# Designing a minibinder for stress response protein NhaX

Target sequence: MYKSILLAADGSENSMRAAEETLNFINENTEVTILNVIDPADAKNDVLHSGPAESTVHKRKEKLSKIIEVYEKNNIPYKVHYEQGTPNETVVSFANKGTFQLVVLGSRGLNSLQEMVMGSVSHKVAKRSEIPVMIVK

Starting binder sequence: MEIEIKKAKAVLIAKNDKGEGLVGVEYMDKPDAEMFFKFTPEQFSLYYPEIVKAVREWAKENGVKIKFDVEDYND

In silico complex, binder last:
Amino acid sequence: MYKSILLAADGSENSMRAAEETLNFINENTEVTILNVIDPADAKNDVLHSGPAESTVHKRKEKLSKIIEVYEKNNIPYKVHYEQGTPNETVVSFANKGTFQLVVLGSRGLNSLQEMVMGSVSHKVAKRSEIPVMIVK
Amino acid sequence: MEIEIKKAKAVLIAKNDKGEGLVGVEYMDKPDAEMFFKFTPEQFSLYYPEIVKAVREWAKENGVKIKFDVEDYND
């Protein structure tokens, strides 16, 4: 049974499916840390078109709202963490520095084990993480 | 976390040029998810024969074809 897991989530349908899959193996004693990575290139474009960095965090929170609702409805302790950086590198760095037992992230894949050889973004996390990684398709 | 090979429907074994191992597993009861376990070069050298033995026995018992080729992977 997991006590602490890391969910890498951007609010996409892929990350929503990953969040829903965690409910099959966690409970009220599991804390989920939801990590949203802010790519500097995307953040610069957001500021140029939308305004300051505070506005960017607000938009990110709205994107994550459905994922947050999943954990709230199921009484799962959670916290949300925002980090700037390259997505796969930031997820790996955060996972390897923390005390998590599992990293969970979503991916689009038809045959995900074969895609490990192809070097997809999600599989780059699996190749570098010091803790187990679950990729949800 | 332990690798539950007996529940697997597919297993991938890979190694990089540093000798680090990566084992990927798809489980029958989690059809939309894959698990990945990374091993140091020392761990991989130590555990590889037992992993292969367990996978071969499991595949024989379940009539499952398993990909045994150690794939190269790059970081």
């Amino acid at each position: 049974m997991y006590k602490s897991i890391l969910l890498a989530a951007d609010g996409s349908e892929n990350s929503m499916r990953a969040a829903e899959e965690t409910l099959n193996f966690i409970n009220e004693n599991t804390e989920v840390t939801i990590l949203n990575v802010i790519d500097p290139a995307d953040a610069k474009n957001d500021v140029l078109h939308s305004g300051p960095a505070e506005s960017t965090v607000h938009k990110r929170k709205e994107k994550l709202s459905k994922i947050i609702e999943v954990y709230e409805k199921n009484n799962i302790p959670y916290k949300v963490h925002y980090e700037q950086g390259t997505p796969n590198e930031t997820v790996v760095s955060f996972a390897n520095k923390g005390t998590f037992q599992l990293v969970v992230l979503g991916s689009r894949g038809l045959n995900s084990l074969q895609e490990m050889v192809m070097g997809s973004v999600s599989h780059k996390v699996a190749k570098r993480s010091e803790i187990p990684v679950m990729i949800v398709k | 976390m332990e690798i539950e090979i007996k529940k697997a429907k597919a297993v991938l074994i890979a190694k990089n040029d540093k000798g680090e191992g990566l084992v990927g597993v798809e489980y029958m009861d989690k059809p939309d998810a894959e698990m990945f376990f990374k091993f140091t070069p020392e761990q991989f050298s130590l555990y590889y024969p037992e992993i292969v033995k367990a996978v071969r026995e499991w595949a024989k018992e379940n009539g499952v074809k398993i990909k045994f080729d150690v794939e190269d992977y790059n970081d």

All structures and outcomes here come from computed predictions, not from measurements.

## Design 1: A10V and D75N

What happens if binder A10 grows to valine and the terminal D75 becomes asparagine?

Prediction: Predicted affinity falls relative to the starting binder, which remains the reference, meaning the best design so far. Binder A10 grazes target L113, whereas V10 finds no lasting partner, and position 75 stays at the fringe of target K127 and R128. Other contacts shift, with binder K38 no longer resting against target K127. Neither edit can be blamed separately.

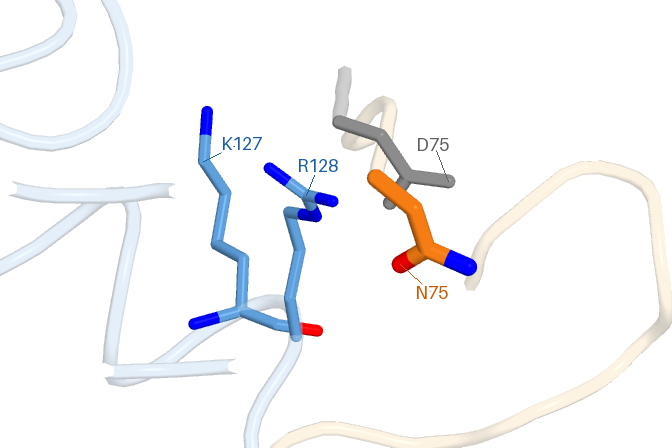
D75N beside target K127 and R128, with the old side chain in gray, the new one in orange and the target residues in blue. Dashes in these pictures mark polar contacts in a single prediction; the description keeps to bonds found in a majority of the models.

## Design 2: E34Q and K38M

Can the binder's third strand trade the charged E34 and K38 for glutamine and methionine?

Prediction: Predicted affinity falls sharply. In the reference, E34 hydrogen-bonds to target H123 and the backbone of target S112 and L113, while K38 bonds to the backbone of target K127. The edited binder cannot be placed reliably on the target. Methionine cannot supply lysine's side-chain hydrogen bond, but this design alone does not separate the edits.

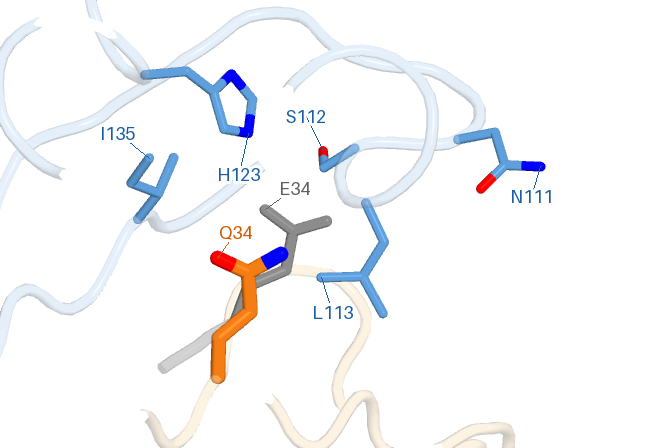
E34Q, overlaid on the reference pose, with target N111, S112, L113, H123 and I135.

## Design 3: L22V and G24M

What if the binder's second strand has a smaller residue at 22 and a methionine in place of G24?

Prediction: There is a large fall in predicted affinity. Binder L22 lies against target M116 and K127, and binder G24 just reaches target L113. After the edits, no dependable binding arrangement emerges. Valine may be too short, methionine may crowd the space glycine leaves open, or both.

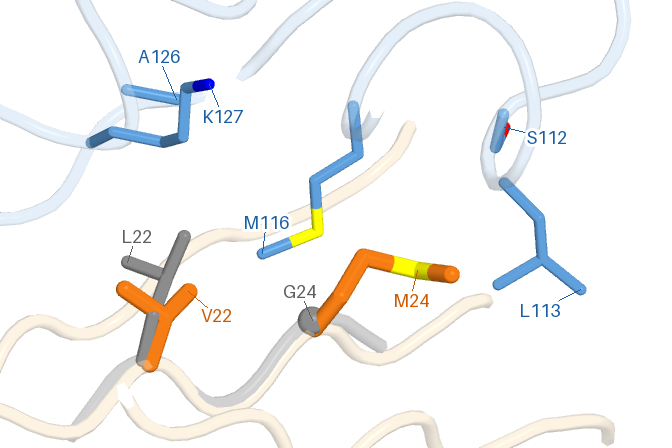
L22V and G24M with target L113, M116, A126 and K127.

## Design 4: K38R

How does arginine compare with lysine at binder position 38?

Prediction: Predicted affinity holds about level, and the reference keeps K38. Lysine's hydrogen bond to the backbone of target K127 gives way to one from arginine to the backbone of target S129, and R38 lies along target K127 and R128. Either long, positive hydrogen-bond donor seems to suit this helix end.

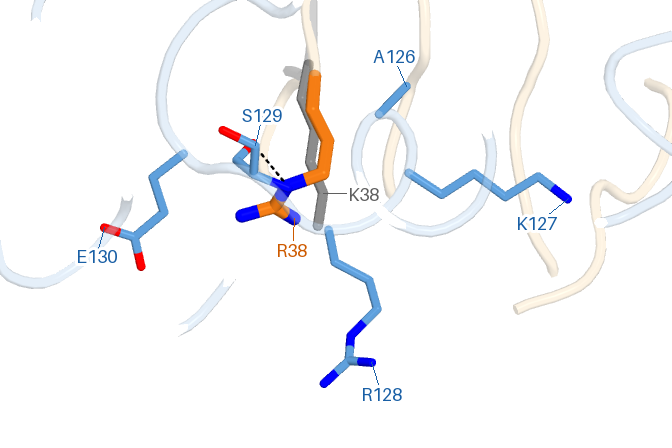
K38R with target K127, R128 and S129.

## Design 5: M1V and E26M

What follows from putting valine at the binder's first position and methionine at 26, in its second strand?

Prediction: Predicted affinity falls. V1 gives up methionine's contacts with target Y2 and P132. Binder M26 still meets target L113 but, being uncharged, loses the salt bridge to target K137. Either loss could matter on this evidence.

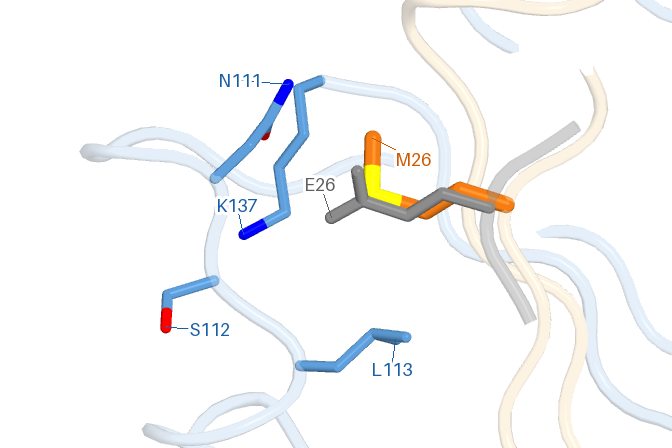
E26M with target N111, S112, L113 and K137.

## Design 6: D72N

Does the charge on binder D72, in the fourth strand, matter?

Prediction: Predicted affinity is essentially unchanged, so the edit is not kept. Aspartate and asparagine alike only brush target V117, which suggests that the charge has little to do at the interface.

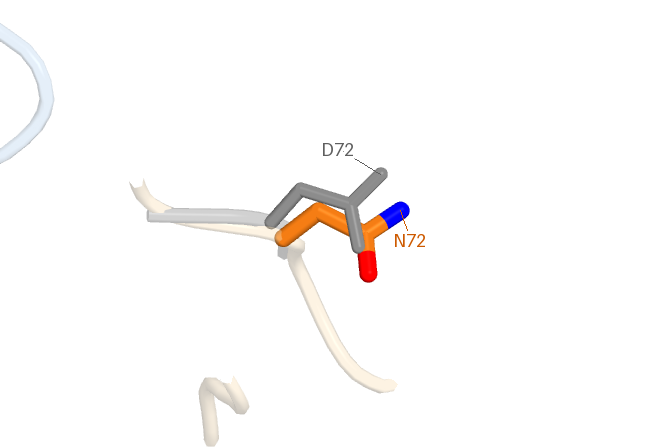
D72N, with no target residue near enough to show.

## Design 7: M1I

What does isoleucine do in place of binder M1?

Prediction: Predicted affinity barely moves, and M1 stays. Like valine, isoleucine loses hold of target Y2 and P132, so these contacts appear dispensable. That points toward E26M as the cost in design 5, although valine is not isoleucine and E26M has not been tested alone.

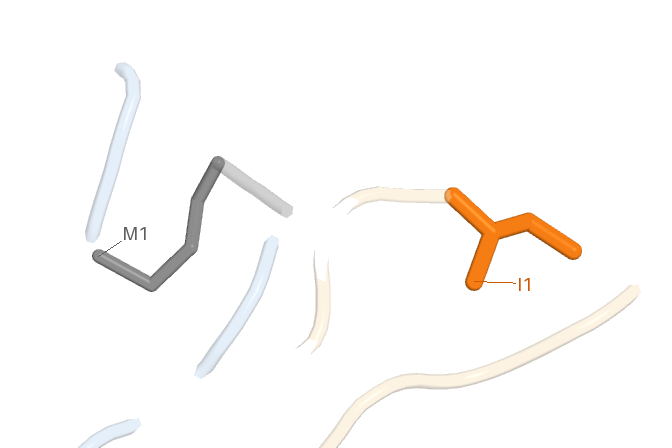
M1I, with the earlier binder overlaid on the new pose and no target residue close enough to draw.

## Design 8: E34G

What if binder position 34 has no side chain at all?

Prediction: Predicted affinity falls steeply. Glycine cannot reproduce glutamate's side-chain hydrogen bonds to target S112, L113 and H123, and the binder's placement becomes uncertain. Its flexibility may also loosen the strand that pairs, backbone to backbone, with target I135.

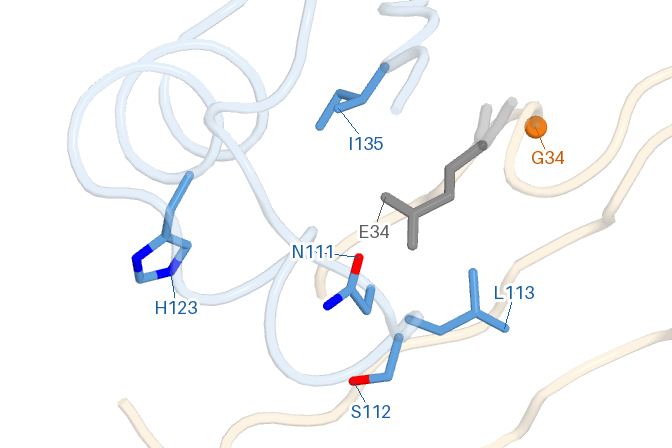
E34G with target S112, L113, H123 and I135.

## Design 9: P31E and K67T

How does the binder respond to glutamate at loop position 31 together with threonine at 67, in the fourth strand?

Prediction: The pair brings a large fall in predicted affinity. Binder P31 only skims target K137 and binder K67 has no regular target partner, yet the design has no well-defined bound position. The contacts do not explain this. Proline might help shape the loop before the third strand, but its role is not isolated.

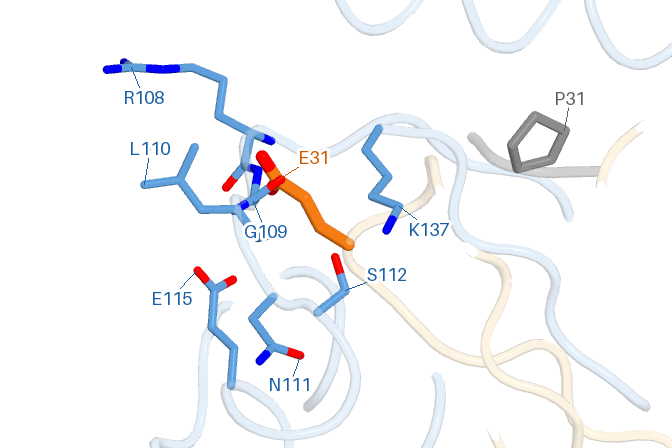
P31E, superimposed on the reference pose, with target R108, L110, N111, E115 and K137.

## Design 10: Y73Q

Can glutamine stand in for Y73 in the binder's tail?

Prediction: Predicted affinity falls a long way. The tyrosine rests on target M116 and K127, and with glutamine the complex cannot be modelled with confidence. A broad ring probably covers methionine and the hydrocarbon stem of lysine better than a slender, polar side chain can.

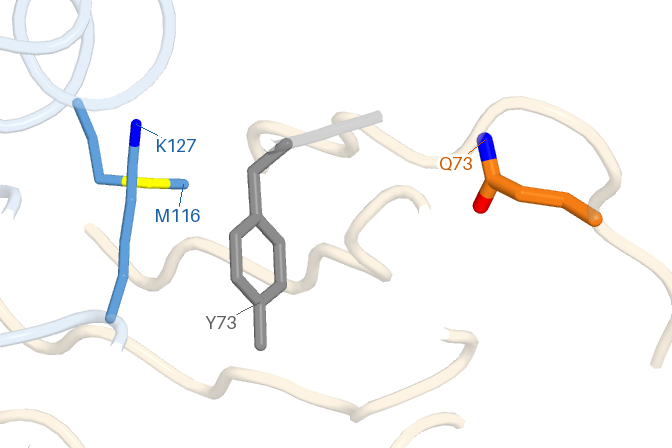
Y73Q, overlaid on the reference pose, with target M116 and K127.

## Design 11: E34Q

What does glutamine at binder position 34 do by itself?

Prediction: Predicted affinity rises, and this design becomes the reference. Q34 keeps the backbone pairing with target I135 and the contact with target L113. It exchanges glutamate's side-chain hydrogen bonds for one to the backbone of target N111, and it also meets target L110. Nearby, binder L12 gains target Q114 and V117, and binder L22 also reaches V117.

An amide can donate hydrogen bonds as well as accept them, which may suit this target loop better than a carboxylate. Design 2 differs from this one only by K38M, so methionine at 38 is the damaging edit in that pair.

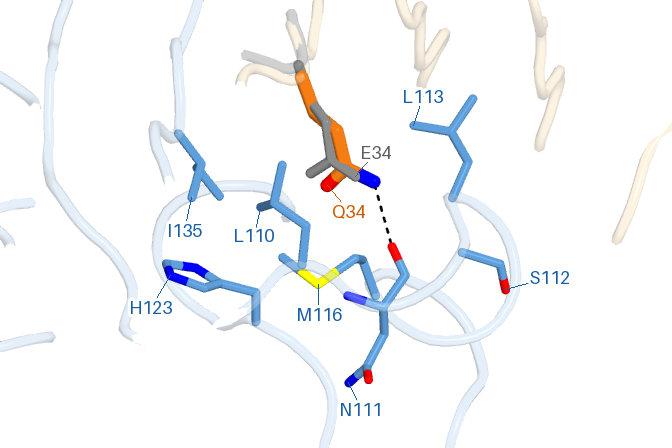
E34Q with target L110, N111, L113, H123 and I135.

## Design 12: A33R and Y73I

With Q34 carried forward, what comes of arginine at binder position 33 and isoleucine at 73?

Prediction: Predicted affinity falls heavily. R33, in the third strand, keeps alanine's contact with target M134 and adds a salt bridge to target E21. I73, however, loses the tyrosine's hold on target V117 and K127, and binder L12 and L22 shed their newly gained contacts. Given design 10, the missing ring is a plausible cause, though A33R may contribute.

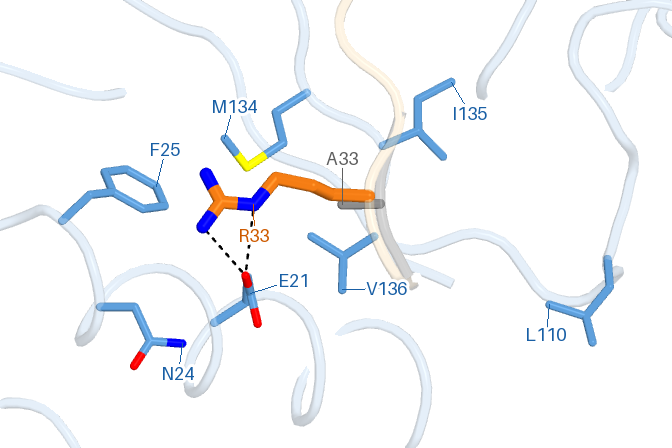
A33R with target E21, N24, F25 and M134.

## Design 13: F37Y

What does a hydroxyl on the ring of binder F37 change?

Prediction: Predicted affinity stays about the same, and the reference retains F37. Either ring sits against target P132, and the hydroxyl finds no hydrogen-bond partner on the target. Binder M35 picks up target V133 without a clear benefit. The shared ring seems to do the work at this third-strand position.

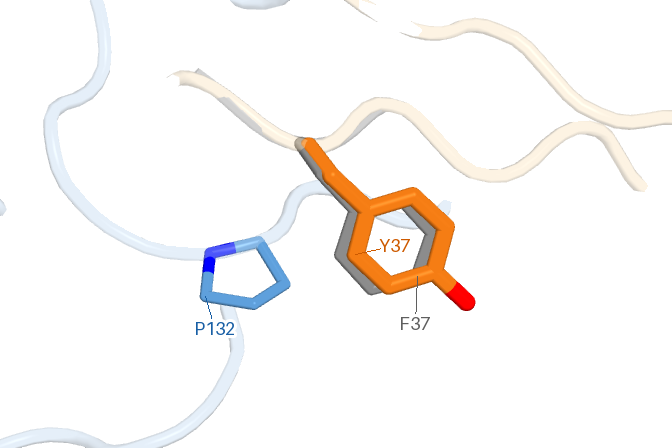
F37Y with target P132.

## Design 14: L22Y

How does tyrosine fare in place of binder L22?

Prediction: Predicted affinity falls far below that of the reference. Leucine touches target V117 and K127, while tyrosine keeps K127 but turns to target M118. Binder L12 and F36 also lose target V117, and new contacts with target L113 and M116 evidently do not compensate. The bulkier ring probably disturbs the fit of the whole hydrophobic patch.

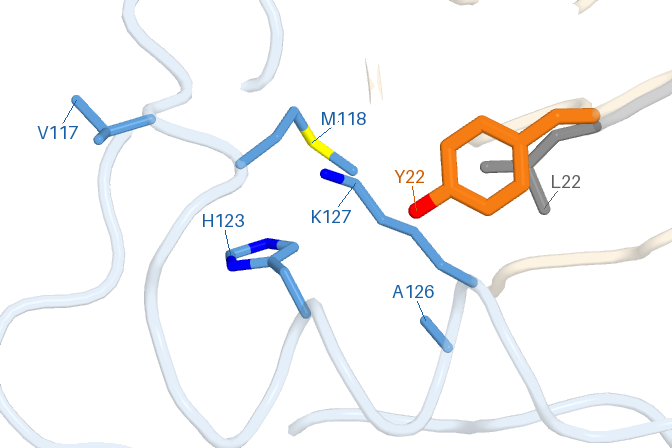
L22Y with target V117, M118, H123 and K127.

## Design 15: D32N

Does it matter whether binder loop position 32 is aspartate or asparagine?

Prediction: There is no appreciable change in predicted affinity, and D32 stays. Both residues lie against target K137 and form a main-chain hydrogen bond with it. That bond needs no side-chain charge, which may explain the tolerance.

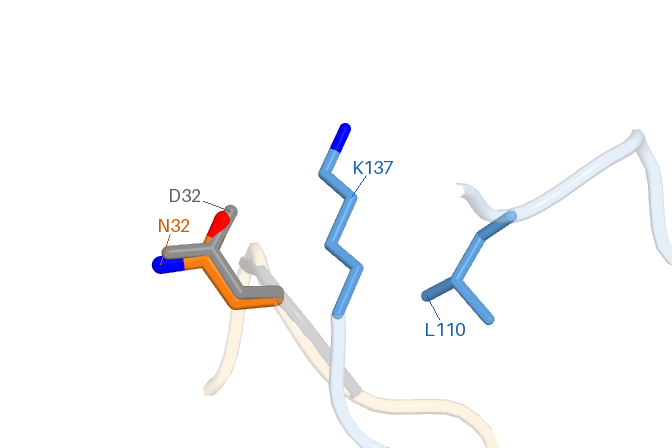
D32N with target L110 and K137.

## Design 16: D69E and E71I

What if, in the binder's fourth strand, D69 lengthens to glutamate and E71 becomes isoleucine?

Prediction: Predicted affinity rises, and both edits join Q34 in the reference. E69 comes just within reach of target Q114, where aspartate has no consistent contact. I71 leans on target M118 as glutamate does, and a nonpolar side chain is plausibly the better partner for methionine. Binder M35 also gains target V133, while binder K30 leaves target M134. Because the edits arrive together, neither can take the credit alone.

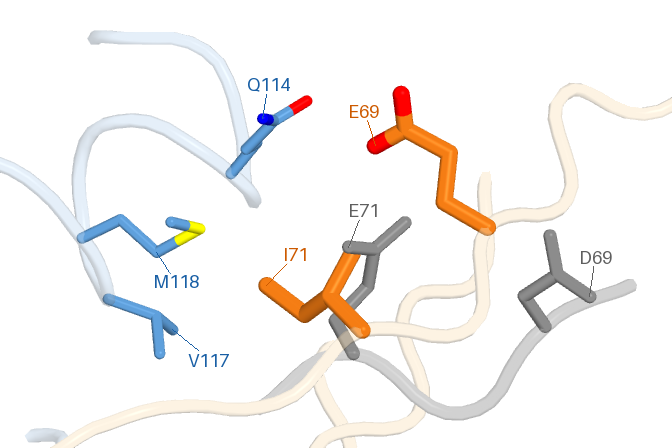
E71I and D69E with target Q114, V117 and M118.

## Design 17: L12V

What is the effect of shortening L12, in the binder's first strand, to valine?

Prediction: Predicted affinity falls. Leucine spans target L113, Q114 and V117, but valine reaches only L113, and binder M35 slips away from target V133. Both side chains are hydrophobic, so reach is the likely difference.

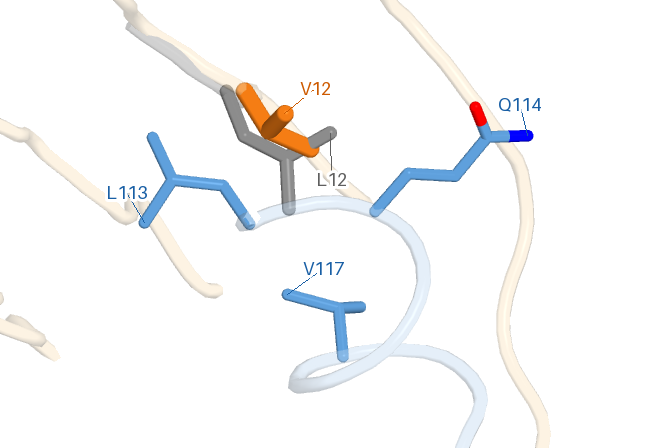
L12V with target L113, Q114 and V117.

## Design 18: L12V and D32N

Does that valine behave differently alongside asparagine at binder position 32?

Prediction: Again predicted affinity falls against the reference. V12 misses target Q114 and V117 as before. N32 keeps the main-chain hydrogen bond to target K137 but no longer nestles against it. Designs 15 and 17 suggest that L12V accounts for the fall.

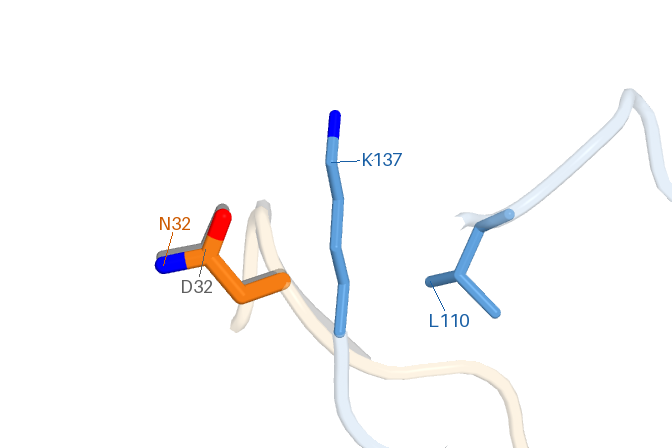
D32N beside target L110 and K137.

## Design 19: K65D

What does reversing the charge at binder loop position 65 do?

Prediction: Predicted affinity falls, and K65 stays. Neither lysine nor aspartate makes a persistent contact with the target, so the contacts offer no explanation.

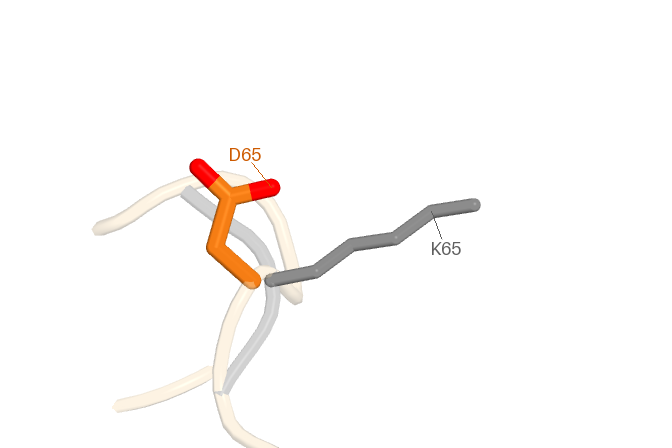
K65D, with no target residue within drawing range.

## What NhaX wants from a binder

The best design overall is design 16, which carries E34Q, D69E and E71I and has a predicted affinity far above that of the starting binder.

Final binder sequence: MEIEIKKAKAVLIAKNDKGEGLVGVEYMDKPDAQMFFKFTPEQFSLYYPEIVKAVREWAKENGVKIKFEVIDYND

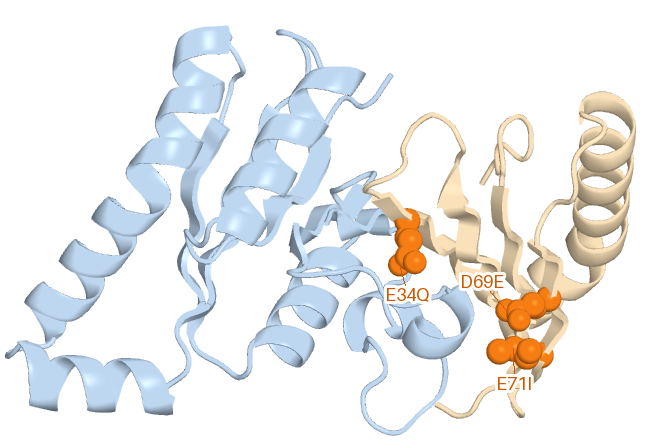
The whole final complex, with the target in pale blue, the binder in pale orange and the side chains changed by E34Q, D69E and E71I as orange spheres.

The predictions favor a binder that pairs with the target's last strand, with the backbones of binder D32, Q34 and F36 bonding to target K137, I135 and V133, respectively. Nonpolar side chains flank this pairing: binder M35 meets target L102, V133 and M134, and binder F36 meets target L113, M116, A126 and I135, though neither is tested by an edit. At binder position 34, glutamine is preferred to glutamate, and glycine is strongly disfavored. Position 38 appears to need a long, positive donor, lysine or arginine, to bond to the target backbone.

Over target L113, V117, M118 and K127, the predictions favor closely fitted packing, with leucine at binder positions 12 and 22 and tyrosine at 73. Isoleucine at 71 is favored in combination with glutamate at 69. The binder tolerates M1I, D32N, F37Y and D72N without a predicted gain.

The predictions argue against shortening binder L12, enlarging L22 to tyrosine, removing the ring at 73 or putting methionine at 38. They also suggest caution at binder positions 10, 24, 26, 31, 67 and 75, which are edited only in unfavorable pairs, and at 65, where a charge reversal lowers predicted affinity without any steady contact with the target.